Student: Which surface of the target, a helix-turn-helix transcriptional regulator from Bacillaceae, does this antibody Fv cover?

The target sequence: MSYQKRDNLLKARKKRLLSQEEVASAIGIKRVFYNRIENGKSDPQLTIVKKLAVFFEESMDELFS

The starting design: VH: QVQLVQSGAEVKKPGSSVKVSCKASGGTFGFSITSWVRQAPGQGLEWMGWINPKFGTTNYAQKFQGRVIITADESSNTAYMELNSLKSEDTAVYYCAKWELRLVSVGGSSVALITDIWGQGTMVTVSS VL: DIVLTQTPLSLPVSLGDQASISCRSSQSLLSDDGLNLLHWYLQKPGQSPKLLIYKGSYRESGVPDRFSGSGSGTDFTLKISRVEAEDLGVYFCSQTLEGMRQTFGAGTKLELK

Predicted structure:
């Protein structure tokens, strides 16, 4: 099983000096679940992808490519 | 630049409720959180909870869970804090505070801009 | 709840002195991402609190460079290299580690001797 980290999501968060806990809390999910999304260990539902795009003010394609 | 204007002072009887408003003078950019913090006379600061108006997500201090309701109306750029079942110990100045995070360009690079703005405070007095 | 203990509670100074205020946390404020979720506020008499230092050491816009924050984990320090009259008031540390849930220290009153 091969996991691919989502580097663009990581970069978007790091640019803003945000912890995973801060992002997760702001969009209403658990930090552990956000961690799995960012590390490519879980594929989020479209609703979560949209929240992250709104949160970071970046396109879904850029964040999740 | 965002400015926060809160509703006026209130005098309340024990057992009643209060709803304090907090109007932002500008729109929300990027990500923002509105928090409510109170300060009893001569005392320190006590956090009550926050709301993310974009997503409607909230988090409340355990002490106030079940008594506080924090809401936001994006159409009017206004947040609200309602505190129920008031007691004399709830006499305090109630502050709203808004922090915003956005990326700005400085010399061709993106940097995070954090702004933290507090309202003027609303005195709520609970007495018979 | 995460308890923040500030020392001293009162700090009398002369103008031009260096001032140092300590904040100790009941548990580490270092996130898994290496960020210290500890902040410093100044409240002047009759005013709302104002953010000075964000996430351990980042100065808010417009805060003079005579203010510096340092420390990590459980022990944090705010320093003022040369106290000016406008710096007098009560300094609070605050943390937002879990769920951005916030607690504050009891405050340190910086006042003239």
């Amino acid at each position: 099983m091969s996991y691919q980290k989502r580097d663009n999501l990581l970069k978007a968060r790091k640019k803003r000096l945000l912890s995973q806990e801060e992002v997760a809390s702001a969009i209403g999910i658990k930090r552990v679940f956000y961690n799995r999304i960012e590390n490519g260990k879980s594929d989020p539902q479209l609703t979560i992808v949209k929240k992250l795009a709104v949160f970071f003010e970046e396109s879904m394609d850029e964040l999740f490519s | 630049q965002v400015q926060l204007v809160q509703s006026g002072a209130e005098v309340k009887k024990p057992g009643s409720s209060v709803k304090v408003s907090c109007k932002a003078s500008g729109g929300t950019f990027g990500f923002s959180i509105t928090s409510w913090v109170r300060q009893a006379p001569g005392q320190g600061l006590e956090w009550m909870g926050w709301i993310n108006p974009k997503f409607g997500t909230t988090n409340y201090a355990q002490k106030f869970q079940g008594r506080v309701i924090i809401t936001a109306d994006e159409s009017s750029n206004t947040a609200y804090m309602e505190l129920n079942s008031l007691k004399s110990e709830d006499t305090a100045v109630y502050y709203c505070a808004k922090w915003e995070l956005r990326l700005v360009s400085v010399g061709g690079s993106s940097v995070a801009l954090i702004t933290d703005i507090w309202g003027q405070g609303t005195m709520v007095t609970v007495s018979s | 709840d995460i308890v923040l203990t500030q020392t001293p509670l009162s700090l009398p100074v002369s103008l031009g002195d260096q001032a140092s205020i300590s904040c100790r946390s009941s548990q580490s404020l270092l996130s898994d991402d290496g960020l210290n979720l500890l902040h410093w506020y100044l409240q002047k008499p009759g005013q709302s609190p104002k953010l000075l230092i964000y996430k351990g050491s980042y100065r808010e816009s417009g805060v003079p460079d005579r203010f510096s924050g340092s420390g990590s984990g459980t022990d944090f320090t705010l320093k003022i290299s040369r106290v000016e009259a406008e710096d007098l008031g009560v300094y609070f540390c605050s943390q937002t580690l879990e769920g951005m849930r916030q607690t504050f220290g009891a405050g340190t009153k910086l006042e003239l001797k």

Tutor: It covers two neighbouring helices, the loop between them and part of a helix near the C-terminus. Every structure and binding effect here is computed rather than measured. Numbering is sequential along each chain; H: and L: mark the binder's heavy and light chains, and target residues have no prefix. Each candidate is built on the running best and replaces it only by beating it.

Student: H:A112 rests against R16, while L:D33 forms a salt bridge with R13 and contacts S19 and the Q20 backbone. How would you describe the impact of H:A112→Y + L:D33→Q on binding?

Tutor: Negative, the prediction says. The tyrosine reaches K15 and hydrogen-bonds to R16, but H:L103 loses both those residues. The neutral glutamine engages Q20 and gives up the salt bridge. Either loss could be responsible.

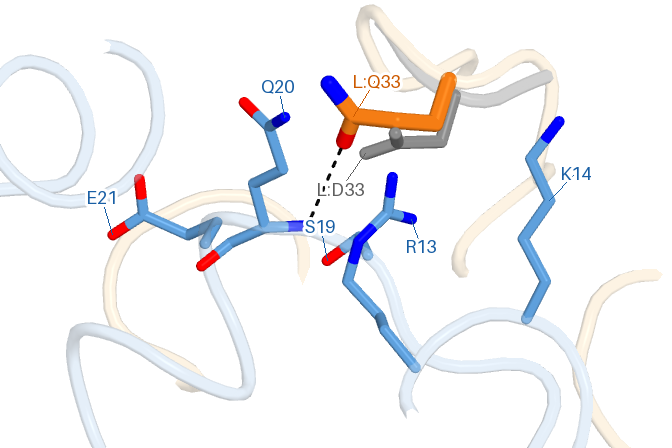
L:D33→Q beside R13, S19 and Q20, with the old side chain gray, the new one orange and target residues blue. Throughout, dashed lines are the polar contacts of just the one model drawn; the description keeps to bonds found in a majority of the models.

Student: H:T57, in CDR-H2, hydrogen-bonds to the A26 backbone. Could H:T57→W boost binding?

Tutor: No, predicted binding falls sharply. Tryptophan lies against G28 without that bond, while H:W50 loses S25 and H:F55 loses I27 and the target's F55. The large ring probably unseats its neighbours.

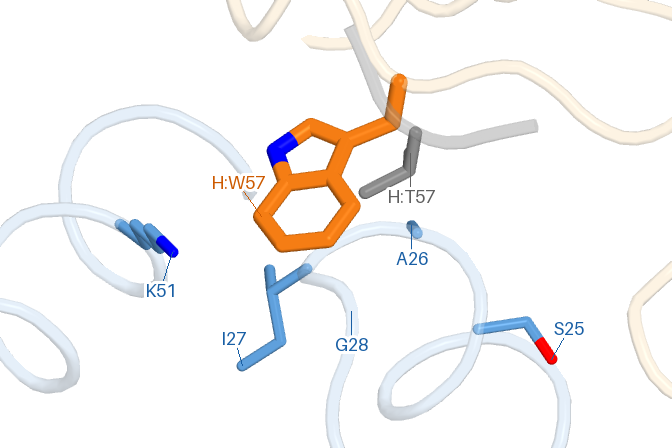
H:T57→W near A26, I27 and G28.

Student: L:D32 pairs with R31, and L:M100 lies across E22, S25 and A26. Does L:D32→S + L:M100→D disrupt association?

Tutor: Yes, severely in the prediction. The complex has no reliable placement, so new contacts cannot be read. Removing a salt bridge and putting a negative charge near E22 are both plausible causes.

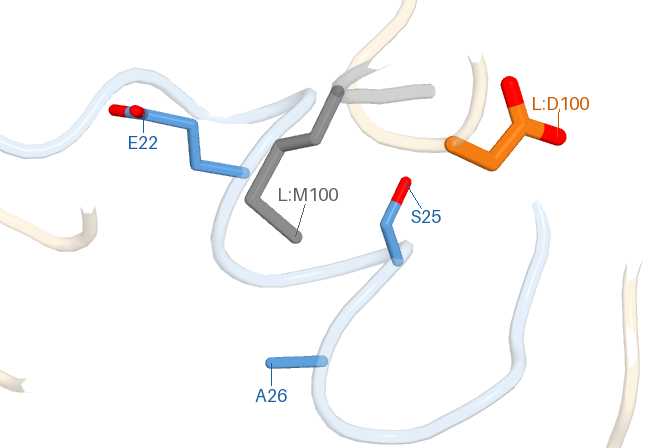
L:M100→D with E22, S25 and A26.

Student: In CDR-L1, L:L35 sits against L18 and S19, and L:L37 grazes S19 and E22. Compared with the running best, does L:L35→F + L:L37→A improve binding?

Tutor: No, predicted binding declines greatly. Phenylalanine adds L17, alanine holds no lasting contact, and the binder shifts. H:L101 and H:L103 reach F55 and F56, but H:W50 and H:F55 lose packing. Changing bulk here may tilt the whole interface.

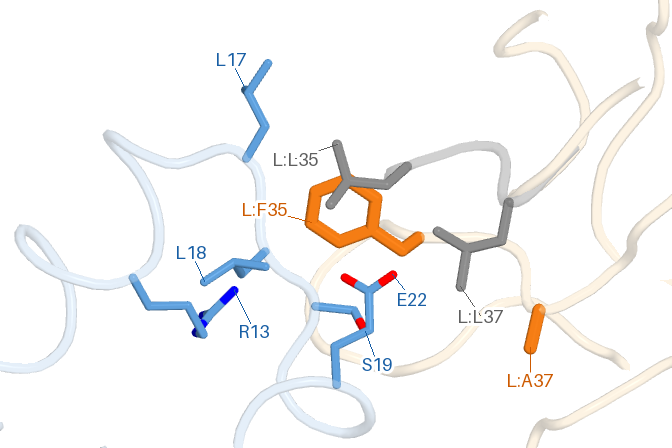
L:L35→F + L:L37→A around L17, L18, S19 and E22.

Student: The backbone of L:G99, in CDR-L3, hydrogen-bonds to E21, and H:T57 still holds A26. What is the impact of H:T57→W + L:G99→R?

Tutor: Strongly negative, by prediction. Arginine keeps the backbone bond but forms no salt bridge with E21. Tryptophan meets G28 and K51, again without the A26 bond. It does badly alone, so it could explain this result too.

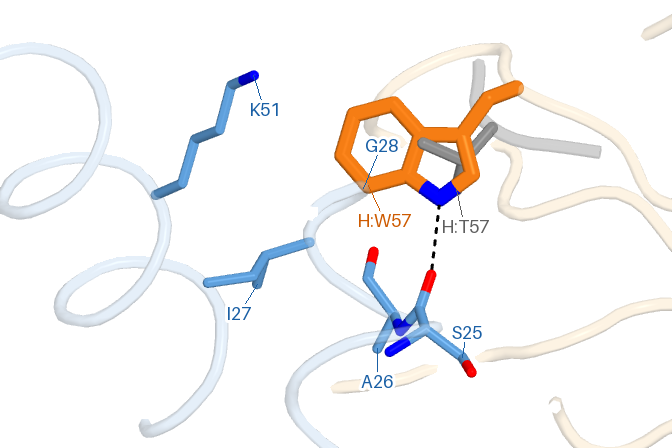
H:T57→W beside A26, G28 and K51.

Student: Could L:D33→P, replacing the aspartate that contacts R13, S19 and Q20, strengthen binding?

Tutor: No, it is predicted to weaken it. Proline loses all of those and only brushes K14. Like glutamine, it lacks a negative charge, which suggests that pairing with R13 matters.

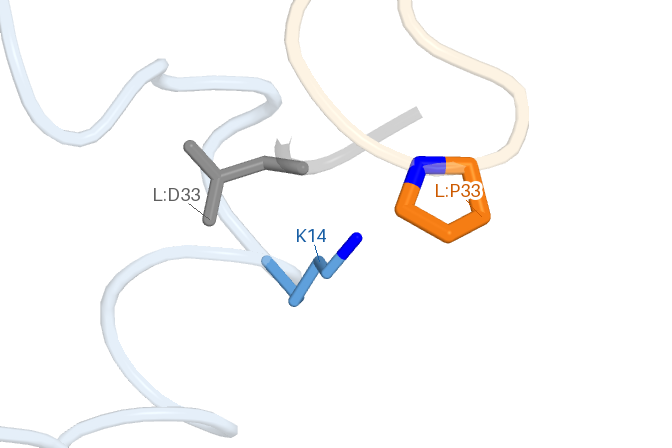
L:D33→P near K14, with the old binder laid onto the new pose.

Student: H:F55 nestles among the target's I27, K51, V54 and F55. Does H:F55→N disrupt association?

Tutor: Yes, the predicted disruption is large. Asparagine only skims A26, I27 and G28, and both H:T57 and L:M100 let go of A26. A short polar side chain seems unable to cover this largely hydrophobic patch.

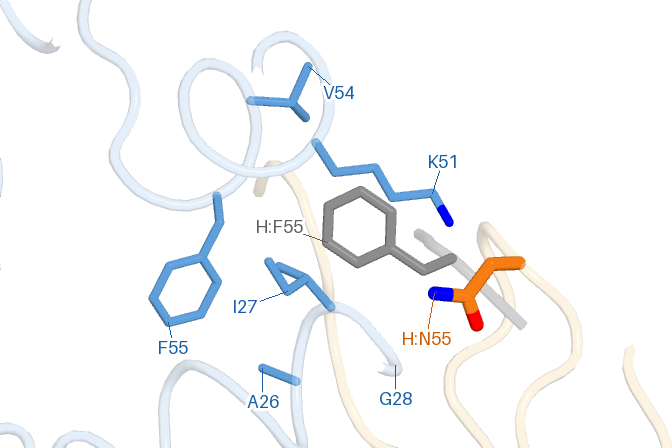
H:F55→N among I27, K51, V54 and F55.

Student: L:L37 lightly touches S19 and E22, and L:Y58 leans on L17. Does L:L37→E + L:Y58→R bind better than the running best?

Tutor: No, predicted binding is far poorer, with no dependable arrangement of the complex. Glutamate might repel E22, and arginine might suit L17 poorly, but the effects cannot be separated.

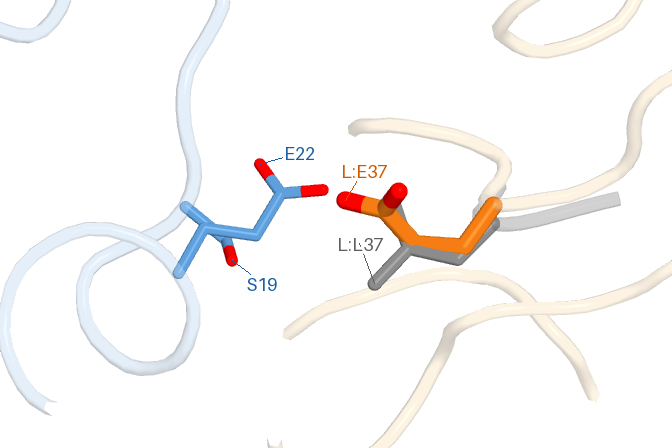
L:L37→E with S19 and E22.

Student: H:L101, in CDR-H3, presses on R16 and L18, and L:M100 on E22, S25 and A26. How do H:L101→Q + L:M100→L affect binding?

Tutor: Negligibly, by prediction, so neither is kept. Glutamine retains L18 and hydrogen-bonds to the R16 and L17 backbones, while leucine retains E22 and S25. The polar bonds may offset the lost packing.

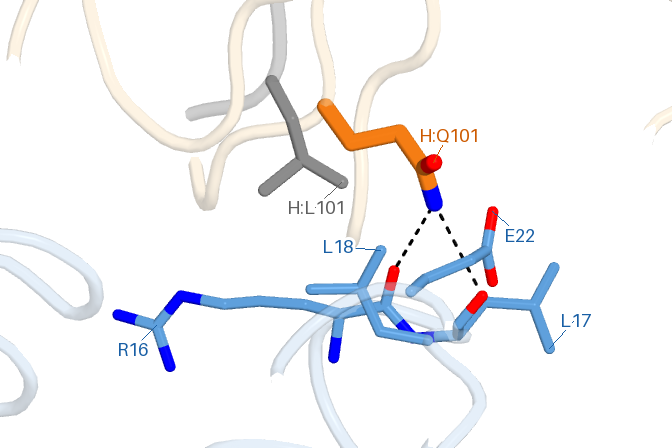
H:L101→Q beside R16, L17 and L18.

Student: H:F31 contacts A26 and the target's F55, and H:N52 hydrogen-bonds to the A26 backbone. Could H:F31→I + H:N52→F boost binding?

Tutor: Yes, predicted binding rises, and this becomes the running best. Isoleucine keeps F55, while the new phenylalanine covers A26 and F55. Elsewhere L:Y54 gains L17 and L:M100 loses S25. Nonpolar cover may be worth more here than the hydrogen bond, though neither substitution earns the credit alone.

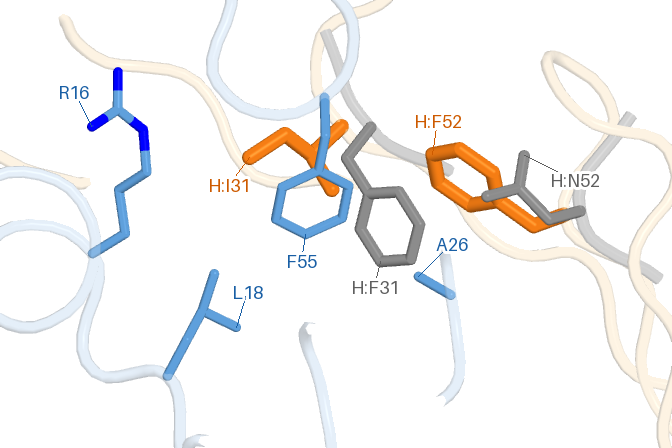
H:F31→I + H:N52→F beside A26 and F55.

Student: H:T57 now rests on A26 as well as bonding to it, and L:G99 holds E21. Does H:T57→Y + L:G99→S disrupt association?

Tutor: Yes, association is expected to weaken. Serine adds a bond to E21, and tyrosine spans A26 to G28 and bonds to K51. But the A26 bond goes, and H:F52 and H:F55 both lose the target's F55. As with tryptophan, a large ring may disturb the loop.

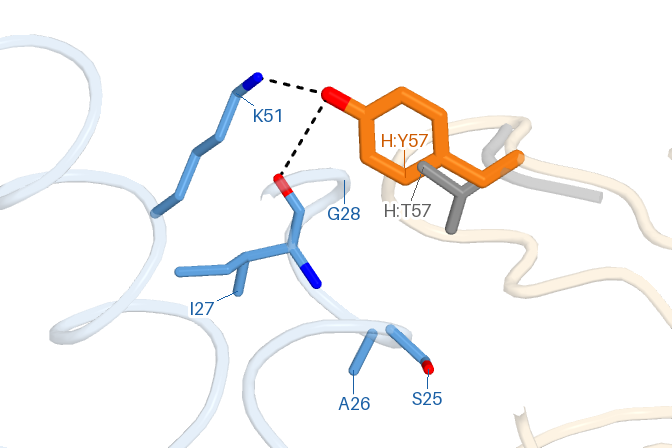
H:T57→Y with A26, I27, G28 and K51.

Student: H:F55 still meets I27, K51, V54 and F55, and L:G99 meets E21. Is H:F55→P + L:G99→A an improvement on the running best?

Tutor: No, modelled binding drops steeply. Alanine preserves the E21 bond, but proline reaches only I27 and K51, and L:D33 loses S19. Proline may be too short or may distort CDR-H2, although alanine could contribute.

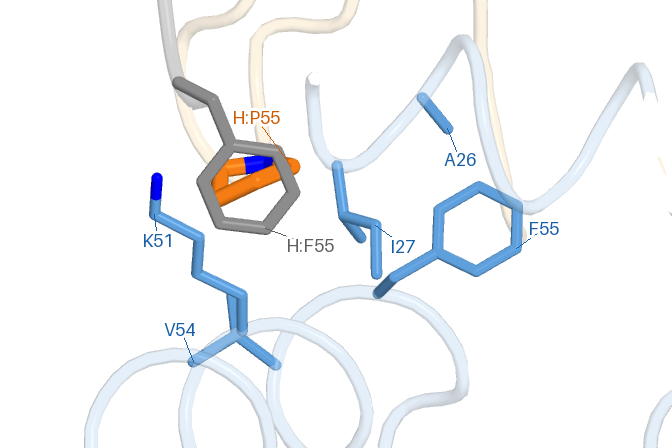
H:F55→P among I27, K51, V54 and F55.

Student: What is the impact of L:G99→P alone, at that backbone bond to E21?

Tutor: Very negative, in the prediction. Proline makes no stable contact, and L:D33 again leaves S19. Proline has no backbone NH to donate and restricts the loop's shape, either of which could break the bond.

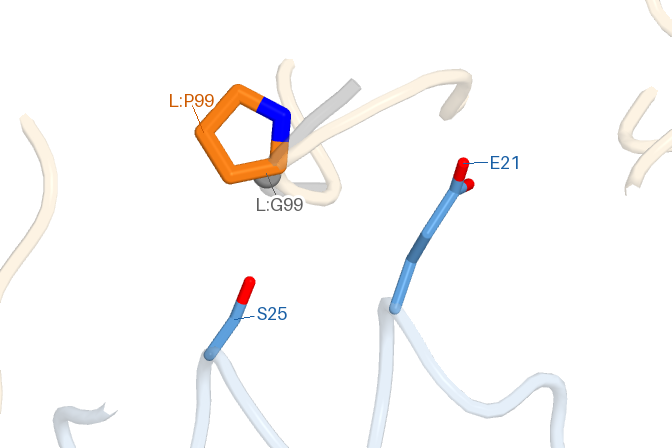
L:G99→P near E21 and S25.

Student: In the running best, L:M100 lies against E22. Could L:M100→K boost binding?

Tutor: No, predicted binding is much weaker. Lysine forms no salt bridge with E22 and merely grazes S25, while L:G99 loses E21 and L:D33 loses S19. Given the aspartate and leucine candidates, this position seems to prefer an uncharged side chain.

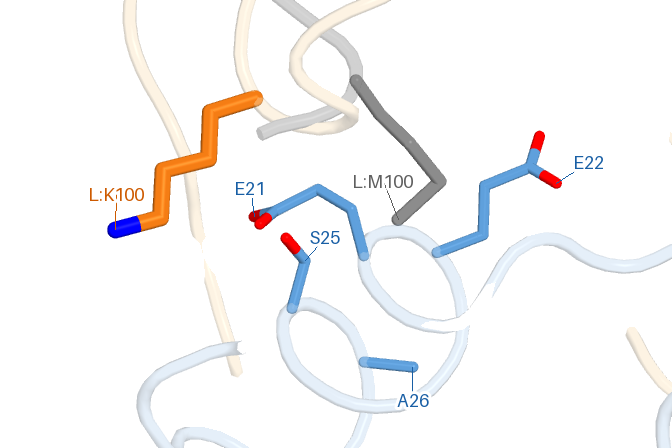
L:M100→K with E21, E22 and S25.

Student: H:I31 touches the target's F55, and L:Y58 touches L17. Does H:I31→A + L:Y58→A disrupt association?

Tutor: No, predicted association is about unchanged, and the running best stays. H:A31 contacts F55 and E57, L:A58 loses L17, and L:M100 regains S25. H:K54 loses a salt bridge to E57, and H:F55 loses F55. Neither larger side chain looks essential, unless the effects cancel.

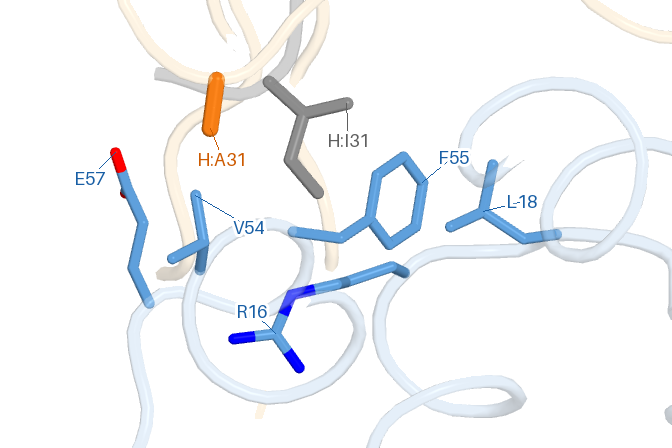
H:I31→A beside F55 and E57.

Student: H:A112 now only brushes K15 and R16, and L:L37 brushes E22. Against the running best, does H:A112→P + L:L37→M improve binding?

Tutor: Yes, predicted binding improves, and both are carried forward. Proline settles against R16 and L17, and methionine against E22. L:D32 adds packing with R31, though L:D33 loses S19. Both substitutions may fill small gaps, and proline may steady CDR-H3, but their shares are unknown.

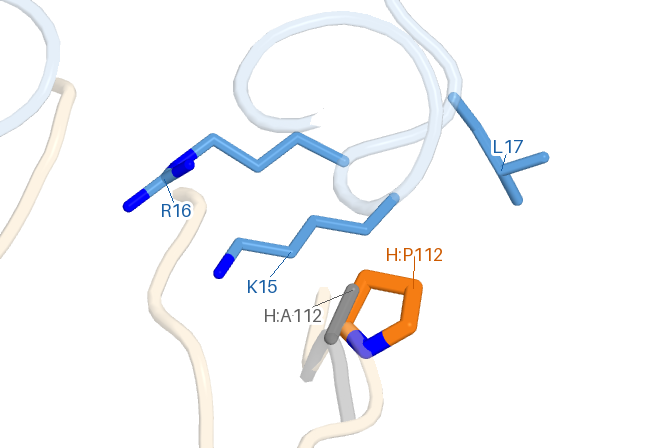
H:A112→P with K15, R16 and L17.

Student: H:L101 contacts R16 and L18. How would you describe the impact of H:L101→M?

Tutor: Negligible, the prediction says, so leucine stays. Methionine keeps R16 and loses L18. Together with the glutamine candidate, this suggests the position tolerates different side chains of similar size.

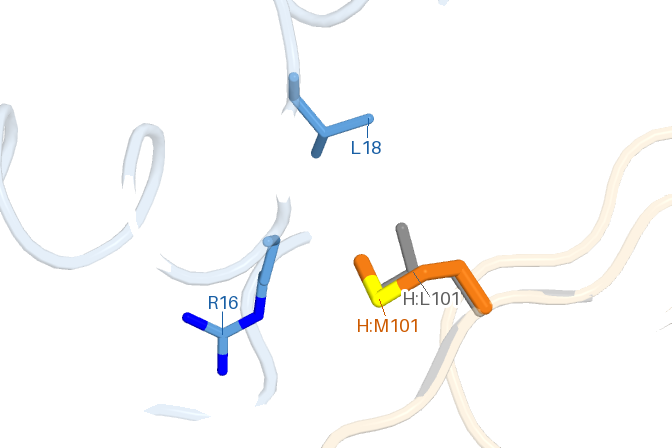
H:L101→M beside R16 and L18.

Student: H:F55 now sits against I27, K51 and V54. Could H:F55→L boost binding?

Tutor: Yes, binding is predicted to strengthen, and leucine is kept. It holds the same partners, and H:K54 gains packing on V54. Leucine is more hydrophobic than asparagine and longer than proline, and may fit beside H:F52 more easily than a second ring does.

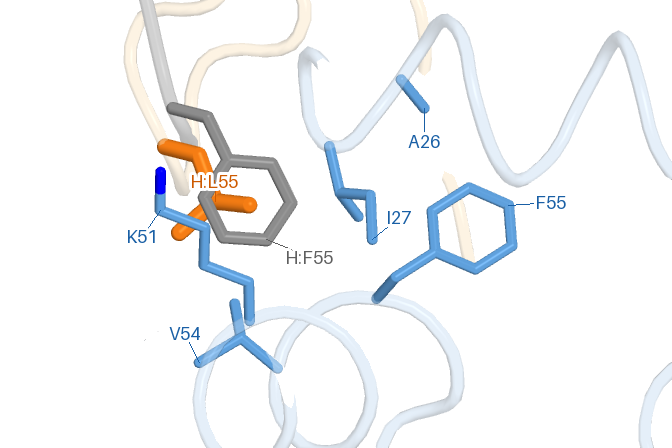
H:F55→L among I27, K51 and V54.

Student: Which design is best overall?

Tutor: That last candidate, carrying H:F31→I + H:N52→F + H:F55→L + H:A112→P + L:L37→M. It is predicted to bind far better than the start, and its interface is modelled with confidence.

Its sequence: VH: QVQLVQSGAEVKKPGSSVKVSCKASGGTFGISITSWVRQAPGQGLEWMGWIFPKLGTTNYAQKFQGRVIITADESSNTAYMELNSLKSEDTAVYYCAKWELRLVSVGGSSVPLITDIWGQGTMVTVSS VL: DIVLTQTPLSLPVSLGDQASISCRSSQSLLSDDGLNMLHWYLQKPGQSPKLLIYKGSYRESGVPDRFSGSGSGTDFTLKISRVEAEDLGVYFCSQTLEGMRQTFGAGTKLELK

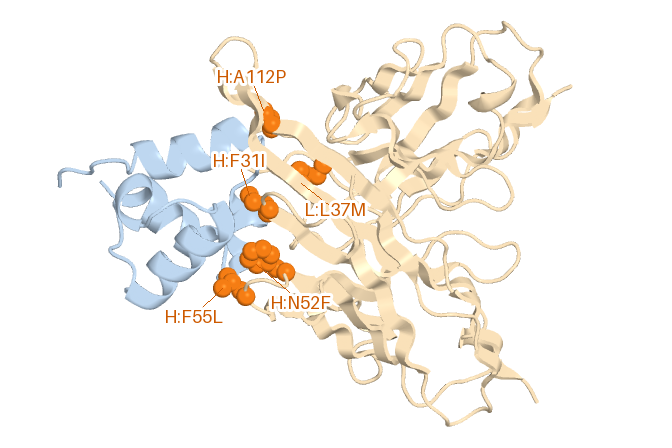
The final complex, with the target pale blue, the binder pale orange and side chains that differ from the start as orange spheres.

Student: What does this target want from a binder?

Tutor: The predictions favor hydrophobic cover for the patch formed by A26, I27, K51, V54 and F55: leucine at H:55, and phenylalanine at H:52 introduced together with isoleucine at H:31. Beside them, they favor a small threonine at H:57 bonding to the A26 backbone.

Along K15 to L18, they favor nonpolar packing from H:L103, H:P112 and L:L35, with some freedom at H:101. Around E21 and E22, they favor glycine at L:99 and uncharged side chains such as methionine at L:37 and L:100. The salt bridges from L:D33 to R13 and L:D32 to R31 look worth keeping, the second on weaker evidence.

They argue against large rings at H:57, short or polar residues at H:55, proline at L:33 or L:99, and charge at L:100. Extra contacts seem to help little when they cost neighbouring residues theirs.